Researcher: This site on a lipoprotein mixes exposed hydrophobic side chains with polar groups and positive charges, mostly on beta strands. How can a minibinder cover the greasy parts while satisfying the polar ones?

The target sequence is: MTIFARSTALLAMLLALASGLVQAEERPEVAPKVVAFSGEQGVKVWTLRIGARSENQALVQVEGVDHDWDMRIQRMDVEKNADDTRYSTQVDGKKFVVLLVRNGWGELYLPGEAKPMMVGYDNGLSEQGNAQAFLTDYLQAK

The 63-residue starting binder is: SEEERARHRRASRLLRRARAVVEAKGASEPDLRQLFQFEINFAEWGLEPEEVEALARLLKKLQ

The two are predicted to dock like this:
């Protein structure tokens, strides 16, 4: 009986366990509901809070724009202020506010675009969203 | 905590009632915007006690 057969089976099991652990450890908790906004000409923005509330993280997807970010799901920092909520990411090493939410409206900013696009909270669209599917799509695209 | 869960249930009920009133009889644009912001906050963070009371006042105004 050769030693290779036992060593191979053990290594394969360790690789399988490591792969499973990495996948499980990267799946944060999510808010129960996606929040959606819609604008003119089919513009949509989808948001989902992820992780512990104190970590101030969300997923954001912009849809229906003529821009490199179309359909991309990105993790962003969330800052809730008295007057607004801001979703930001890094662009060229600098903070860039992507979505500014105030009084049920949103201002969508995209890199390279001088003017924001106006979007509004869309309850019907929000009800069609699926928080776990959105997270899964994000994790699979990473 | 049971207090947080009870607050969550009350906020949910108030939002459903406010939506139903708006669907039945409409609302002013400022009142609709305020309702939408409560819905966003509820979905993303839940409502703080002060926000639940403000939502209850909005519902009374809508009715």
């Amino acid at each position: 009986m050769t030693i290779f057969a036992r060593s191979t089976a053990l290594l394969a099991m360790l690789l399988a366990l490591a792969s499973g652990l990495v996948q499980a450890e990267e799946r944060p908790e999510v808010a129960p509901k996606v929040v959606a906004f819609s604008g003119e000409q089919g513009v949509k923005v989808w948001t989902l809070r992820i992780g512990a509330r104190s970590e101030n993280q969300a997923l954001v997807q912009v849809e229906g724009v003529d821009h490199d970010w179309d359909m991309r799901i990105q993790r962003m920092d969330v800052e809730k202020n008295a007057d607004d909520t801001r979703y930001s990411t890094q662009v060229d090493g600098k903070k860039f506010v992507v979505l500014l939410v105030r009084n049920g409206w949103g201002e969508l900013y995209l890199p390279g675009e001088a003017k924001p696009m106006m979007v509004g909270y869309d309850n019907g669209l929000s009800e069609q969203g699926n928080a776990q599917a959105f997270l899964t799509d994000y994790l699979q695209a990473k | 905590s049971e207090e947080e869960r009870a607050r969550h249930r009350r906020a949910s009920r108030l939002l459903r009632r406010a939506r139903a009133v708006v669907e039945a009889k409409g609302a002013s644009e400022p009142d609709l915007r305020q309702l939408f912001q409560f819905e966003i906050n509820f979905a993303e963070w839940g409502l703080e006690p002060e926000e639940v009371e403000a939502l209850a006042r909005l519902l009374k105004k809508l009715q």

Modeller: It relies mainly on its second helix, which lies against those strands. All structures and binding effects here are computed estimates, untested by experiment. Each candidate is compared with the parent, the best design so far.

Researcher: What happens with R33Y, F36L, E39I and N41D in that helix?

Modeller: Binder R33 rests against target N103 and W105, F36 and E39 meet target Y121, and N41 grazes target K80. The candidate ranks far worse. D41 forms a salt bridge with K80, but L36 shifts to target G104 and binder I40 loses target V35. No single change can be blamed.

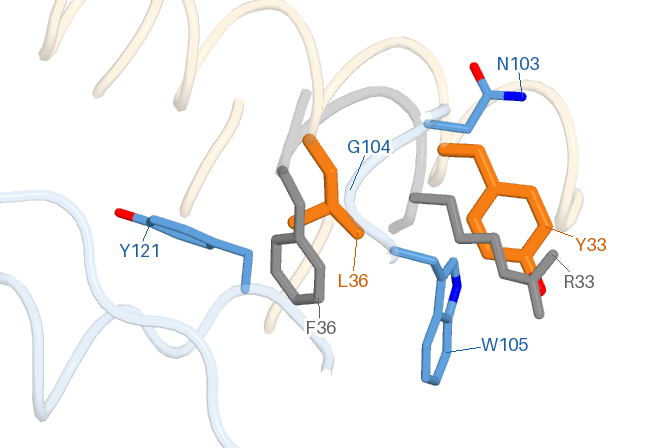
R33Y and F36L, with old side chains gray, new ones orange, and target N103, G104, W105 and Y121 blue. Each close-up shows one of several predicted models, with close polar atoms joined by dashes; only those that persist from model to model count as bonds in the text.

Researcher: And A43Y, where the alanine in helix 2 touches target K33?

Modeller: It comes out ahead in the prediction and becomes the parent. Tyrosine keeps that contact, perhaps covering more of the lysine's hydrocarbon stem. Hydrogen bonds also appear from binder E39 to target Y121 and from binder E44 to the target R49 backbone.

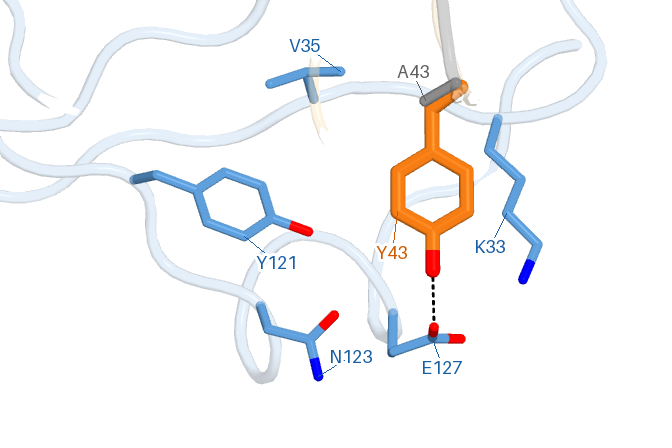
A43Y beside target K33, V35, Y121, N123 and E127.

Researcher: What about A6R, at a helix 1 position with no stable target contact?

Modeller: The ranking is essentially unchanged, so the parent stays. Arginine finds no lasting partner either, which probably explains the indifference.

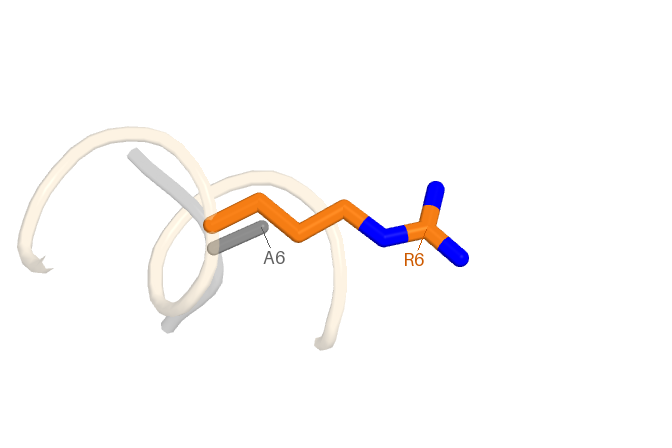
A6R, with no target residue near enough to show.

Researcher: F36G removes the ring lying against target Y121. What follows?

Modeller: The modelled interface improves, and the change is kept. Glycine hardly reaches Y121, but binder R19 now meets target N123, and binder R33 meets target G104, although E44 loses its bond to the target R49 backbone. Removing bulk may let the helix settle more comfortably.

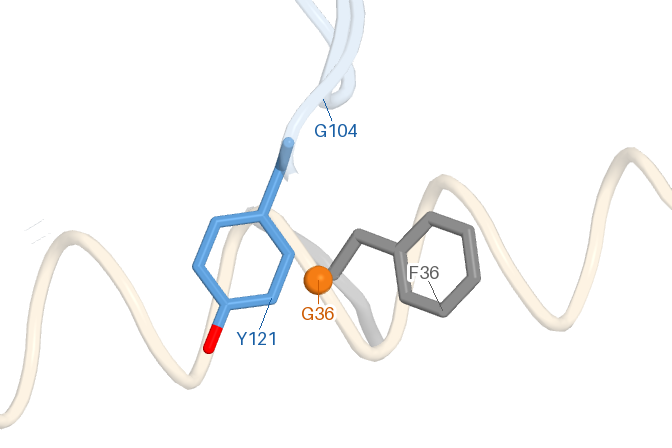
F36G beside target G104 and Y121.

Researcher: How about R33L, I40V, Y43F and E44I together?

Modeller: In the parent, R33 contacts target N103, G104 and W105, I40 covers target V35, F37 and Y121, Y43 touches target K33, and E44 hydrogen-bonds to target T47 and Y87. This set is predicted to weaken binding greatly. V40 retains only F37, and I44 touches target V78 and Y87 but cannot make glutamate's side-chain bonds. Binder W45 also loses packing against target R49 and R53. These losses plausibly outweigh several new hydrogen bonds elsewhere.

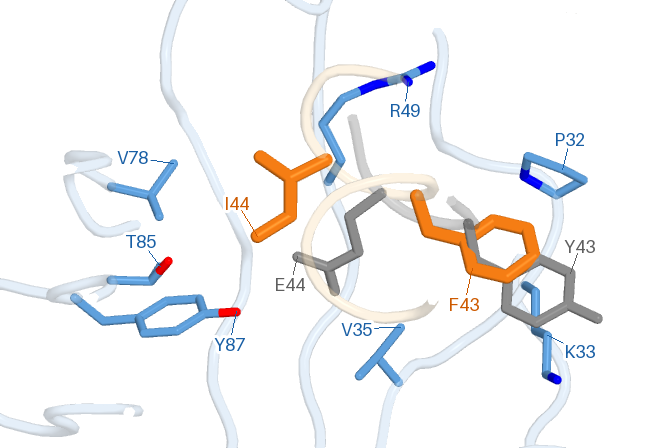
E44I and Y43F among target P32, K33, V35, R49, V78 and Y87.

Researcher: Take R5E, S12E, A24R and Y43A. The first three sit in helix 1 without steady contacts, while Y43 leans on target K33.

Modeller: The candidate ranks better, and all four changes carry forward. The new helix 1 residues still have no regular partners, A43 only brushes the target, and binder W45 gains target N56. The contacts don't readily explain the gain, and since tyrosine helped earlier, we cannot credit its removal.

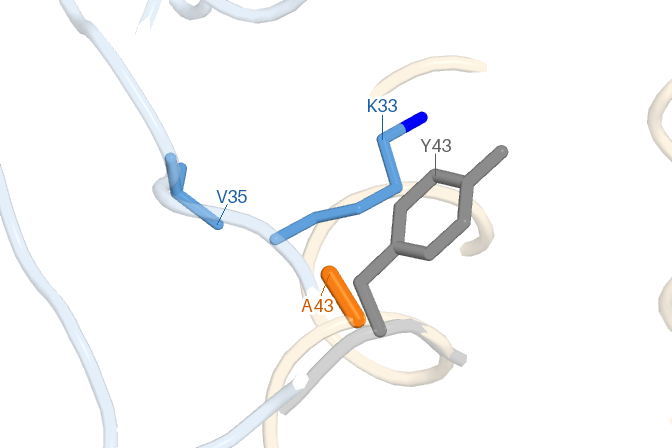
Y43A beside target K33 and V35.

Researcher: What do R19L, R33I, E44I and W45Q do?

Modeller: Beforehand, R19 touches target N123, R33 meets target N103 and W105, and E44 bonds to target T47, Y87 and the L48 backbone. W45 nestles among target R49, R53, N56, V78 and K80. The candidate falls far behind in the prediction. It has no reliable placement on the target, perhaps because so many contacts are disturbed at once.

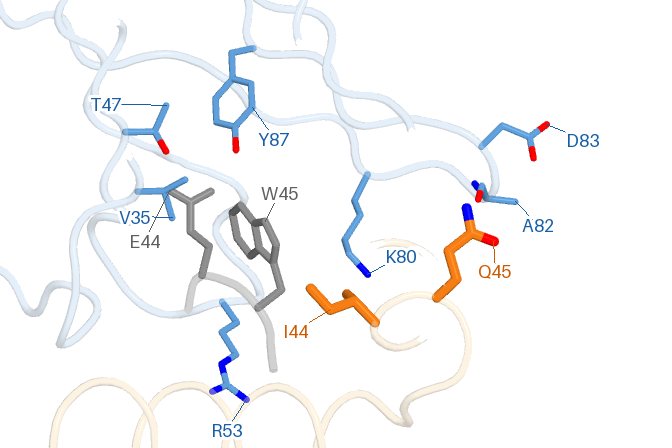
W45Q and E44I laid onto the parent's pose, near target V35, T47, R53, K80 and Y87.

Researcher: And E39Y alone, replacing the glutamate against target Y121?

Modeller: It is predicted to bind much worse. Tyrosine still touches Y121, and binder R19 gains a salt bridge to target E127, but binder I40 loses target V35. The replacement may disturb how the helix sits.

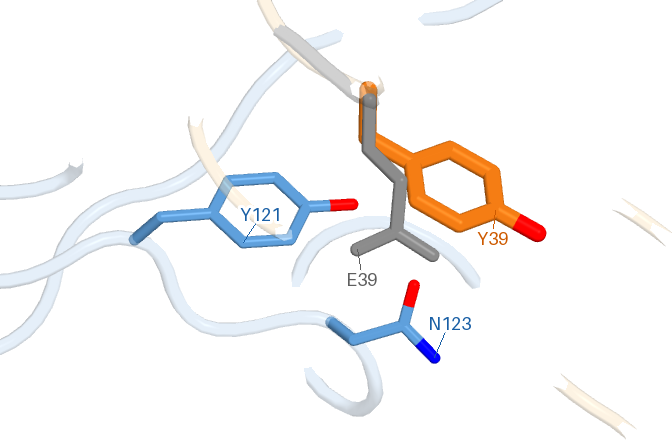
E39Y beside target Y121 and N123.

Researcher: R33V shortens the side chain lying across target N103 and W105. How does it fare?

Modeller: The modelled interface deteriorates sharply. Valine keeps only N103, and farther along the helix E44 loses target V35 and its bonds to target T47 and the L48 backbone. Reach at position 33 may help hold the whole helix in place.

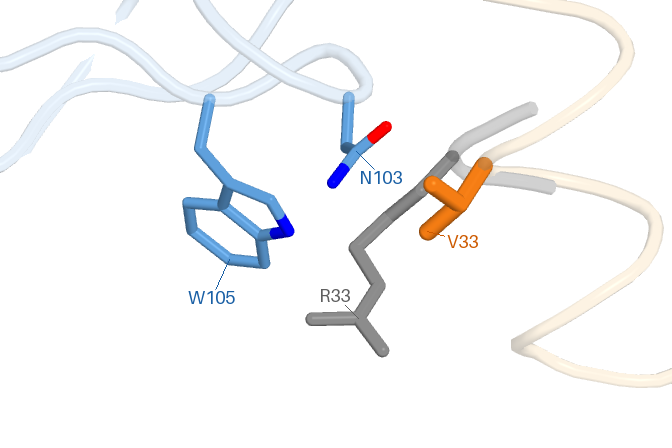
R33V beside target N103 and W105.

Researcher: What about I40P, N41T, E44Q and E51Q?

Modeller: I40 covers the target's hydrophobic patch and E44 bonds to its T47 and Y87, while N41 and E51, the latter in helix 3, skim target K80. This ranks far worse. P40 loses target F37, Q44 bonds to the target K33 and R49 backbone instead, and the other two have no steady contact. Proline may also distort the helix, though the effects cannot be separated.

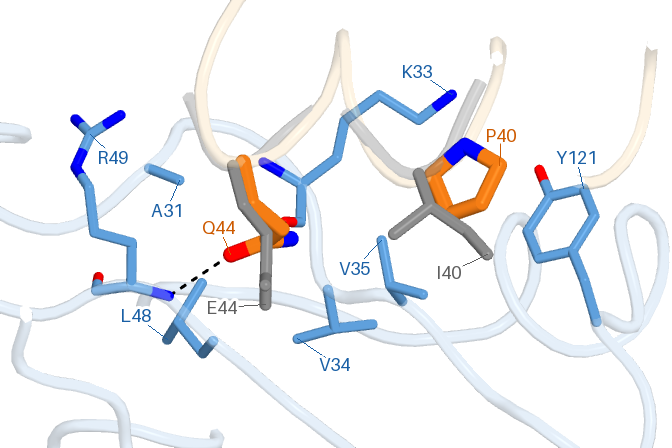
E44Q and I40P near target K33, V35, L48, R49 and Y121.

Researcher: Suppose the glutamate against target Y121 becomes leucine, E39L?

Modeller: That is predicted to weaken binding substantially. Leucine retains Y121, but binder W45 loses target N56, and binder R19 leaves target N123 for E127, close to the positive target K33. With tyrosine also unfavorable, contact alone seems insufficient, and glutamate's charge may help position R19.

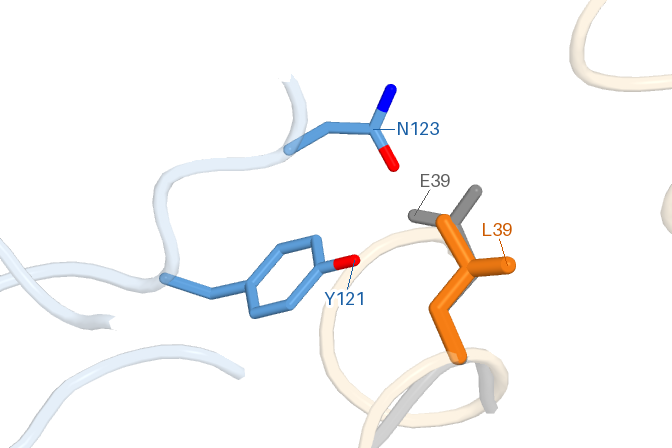
E39L beside target Y121 and N123.

Researcher: Consider R19H, R33K, E39Y and E44Q. On the target, the old residues meet N123, the N103 and W105 pair, Y121, and the T47 and Y87 pair, respectively.

Modeller: The prediction puts this candidate far behind. H19 loses its contact, the new lysine keeps only W105, Y39 stays on Y121, and Q44 trades the two hydroxyls for backbone partners. E39Y was costly alone, so the share of the milder-looking changes is unknown.

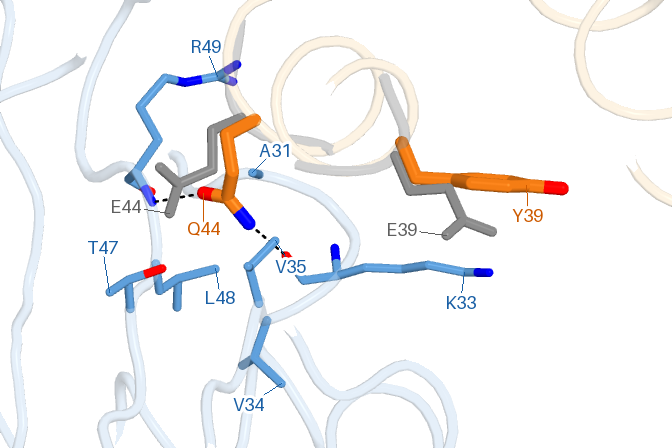
E44Q and E39Y, with target K33, V35, T47, L48 and R49.

Researcher: What does I40Y do where isoleucine covers target V35, F37 and Y121?

Modeller: It ranks much worse. Tyrosine keeps those partners, adds target T85 and V101, and hydrogen-bonds to target Y87. Binder E44 gains a salt bridge to target R49, yet binder R19, Q37 and E44 lose packing against target N123, N103 and V35, respectively. The larger ring probably makes its contacts at its neighbors' expense.

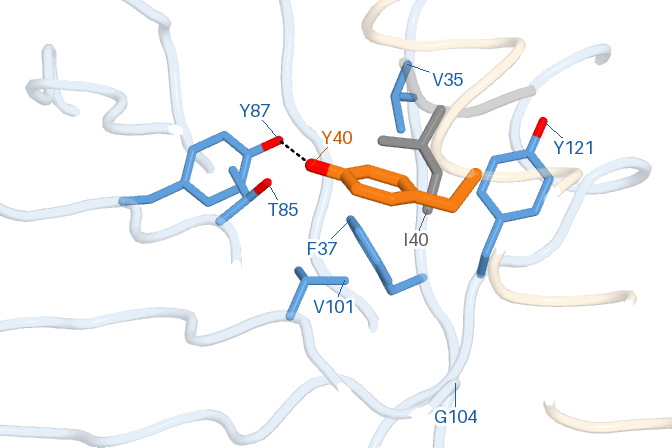
I40Y among target V35, F37, T85, Y87, V101 and Y121.

Researcher: And E51D, where glutamate just reaches target K80?

Modeller: Predicted binding is about level, and the parent is retained. The shorter aspartate has no stable contact, suggesting that this glancing touch matters little.

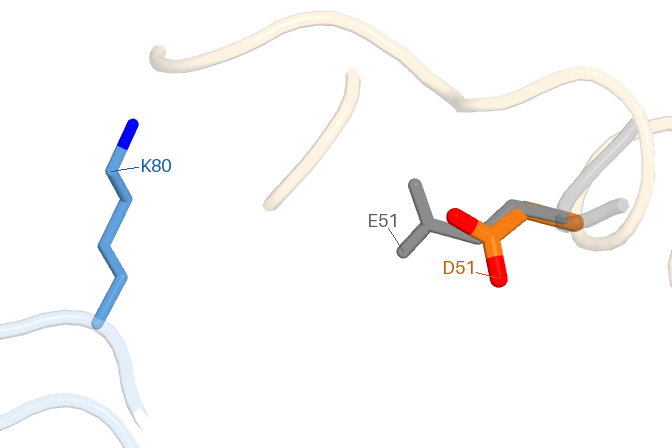
E51D near target K80.

Researcher: R33E reverses the charge resting on target N103 and W105. What is the result?

Modeller: It ranks about the same, so arginine stays. Glutamate lies against both residues and hydrogen-bonds to them. Set beside valine, this suggests that length and polarity matter more than the sign of the charge.

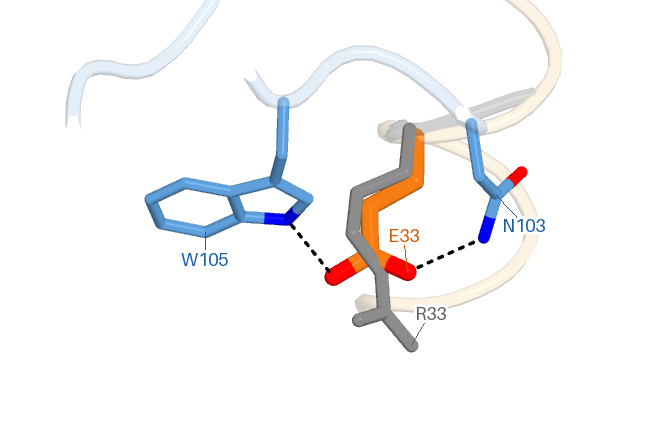
R33E beside target N103 and W105.

Researcher: How about R33G, G36Y, Q37M and E39P?

Modeller: R33 spans target N103 and W105, G36 lightly meets target Y121, Q37 bonds to the target N103 and G104 backbone, and E39 rests on Y121. The modelled interface deteriorates severely. G33 makes little contact, and M37 touches target V101 and N103 without those bonds. Y36 and P39 both meet Y121. Lost bonds and a destabilized helix could both contribute.

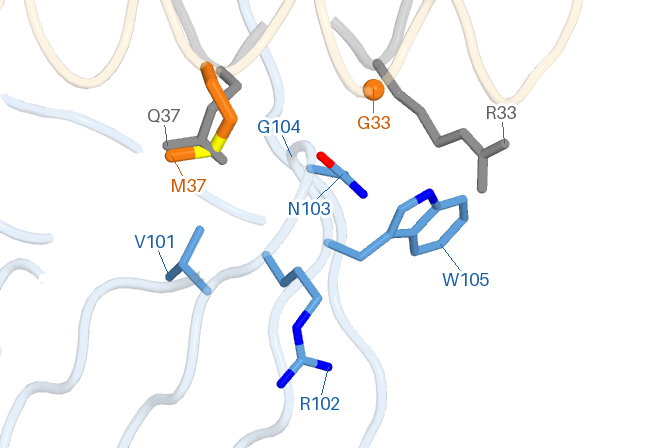
Q37M and R33G near target V101, R102, N103, G104 and W105.

Researcher: Which design is best overall?

Modeller: The one carrying R5E, S12E, A24R and F36G, with position 43 back at alanine. It ranks far better than the start, and its interface is confidently predicted.

Its sequence is: SEEEEARHRRAERLLRRARAVVERKGASEPDLRQLGQFEINFAEWGLEPEEVEALARLLKKLQ

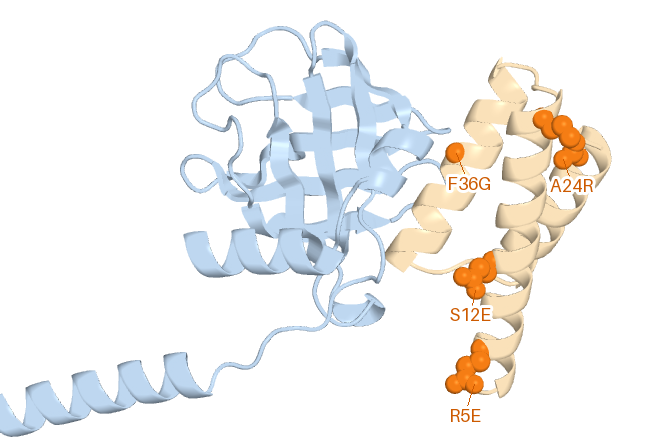
The final complex, with the target pale blue, the binder pale orange, and side chains that differ from the start as orange spheres.

Researcher: So what does this target want from a binder?

Modeller: The predictions favor a helix with a moderately sized hydrophobic residue, I40, on target V35, F37 and Y121. Beside Y121 they prefer glycine to phenylalanine at binder position 36, and glutamate at 39. Position 33 suits a long polar side chain of either charge, reaching target N103 and W105.

The best model also has Q37 bonding to the target N103 and G104 backbone, E44 bonding to target T47 and Y87, W45 lying among target R49, R53, V78 and K80, and R19 on target N123. Those four change only in combinations, so their individual importance is less certain.

The predictions argue against valine at 33, leucine or tyrosine at 39, tyrosine at 40 and, more tentatively, proline within the helix. Extra contacts appear to be worth little when they displace those already in place.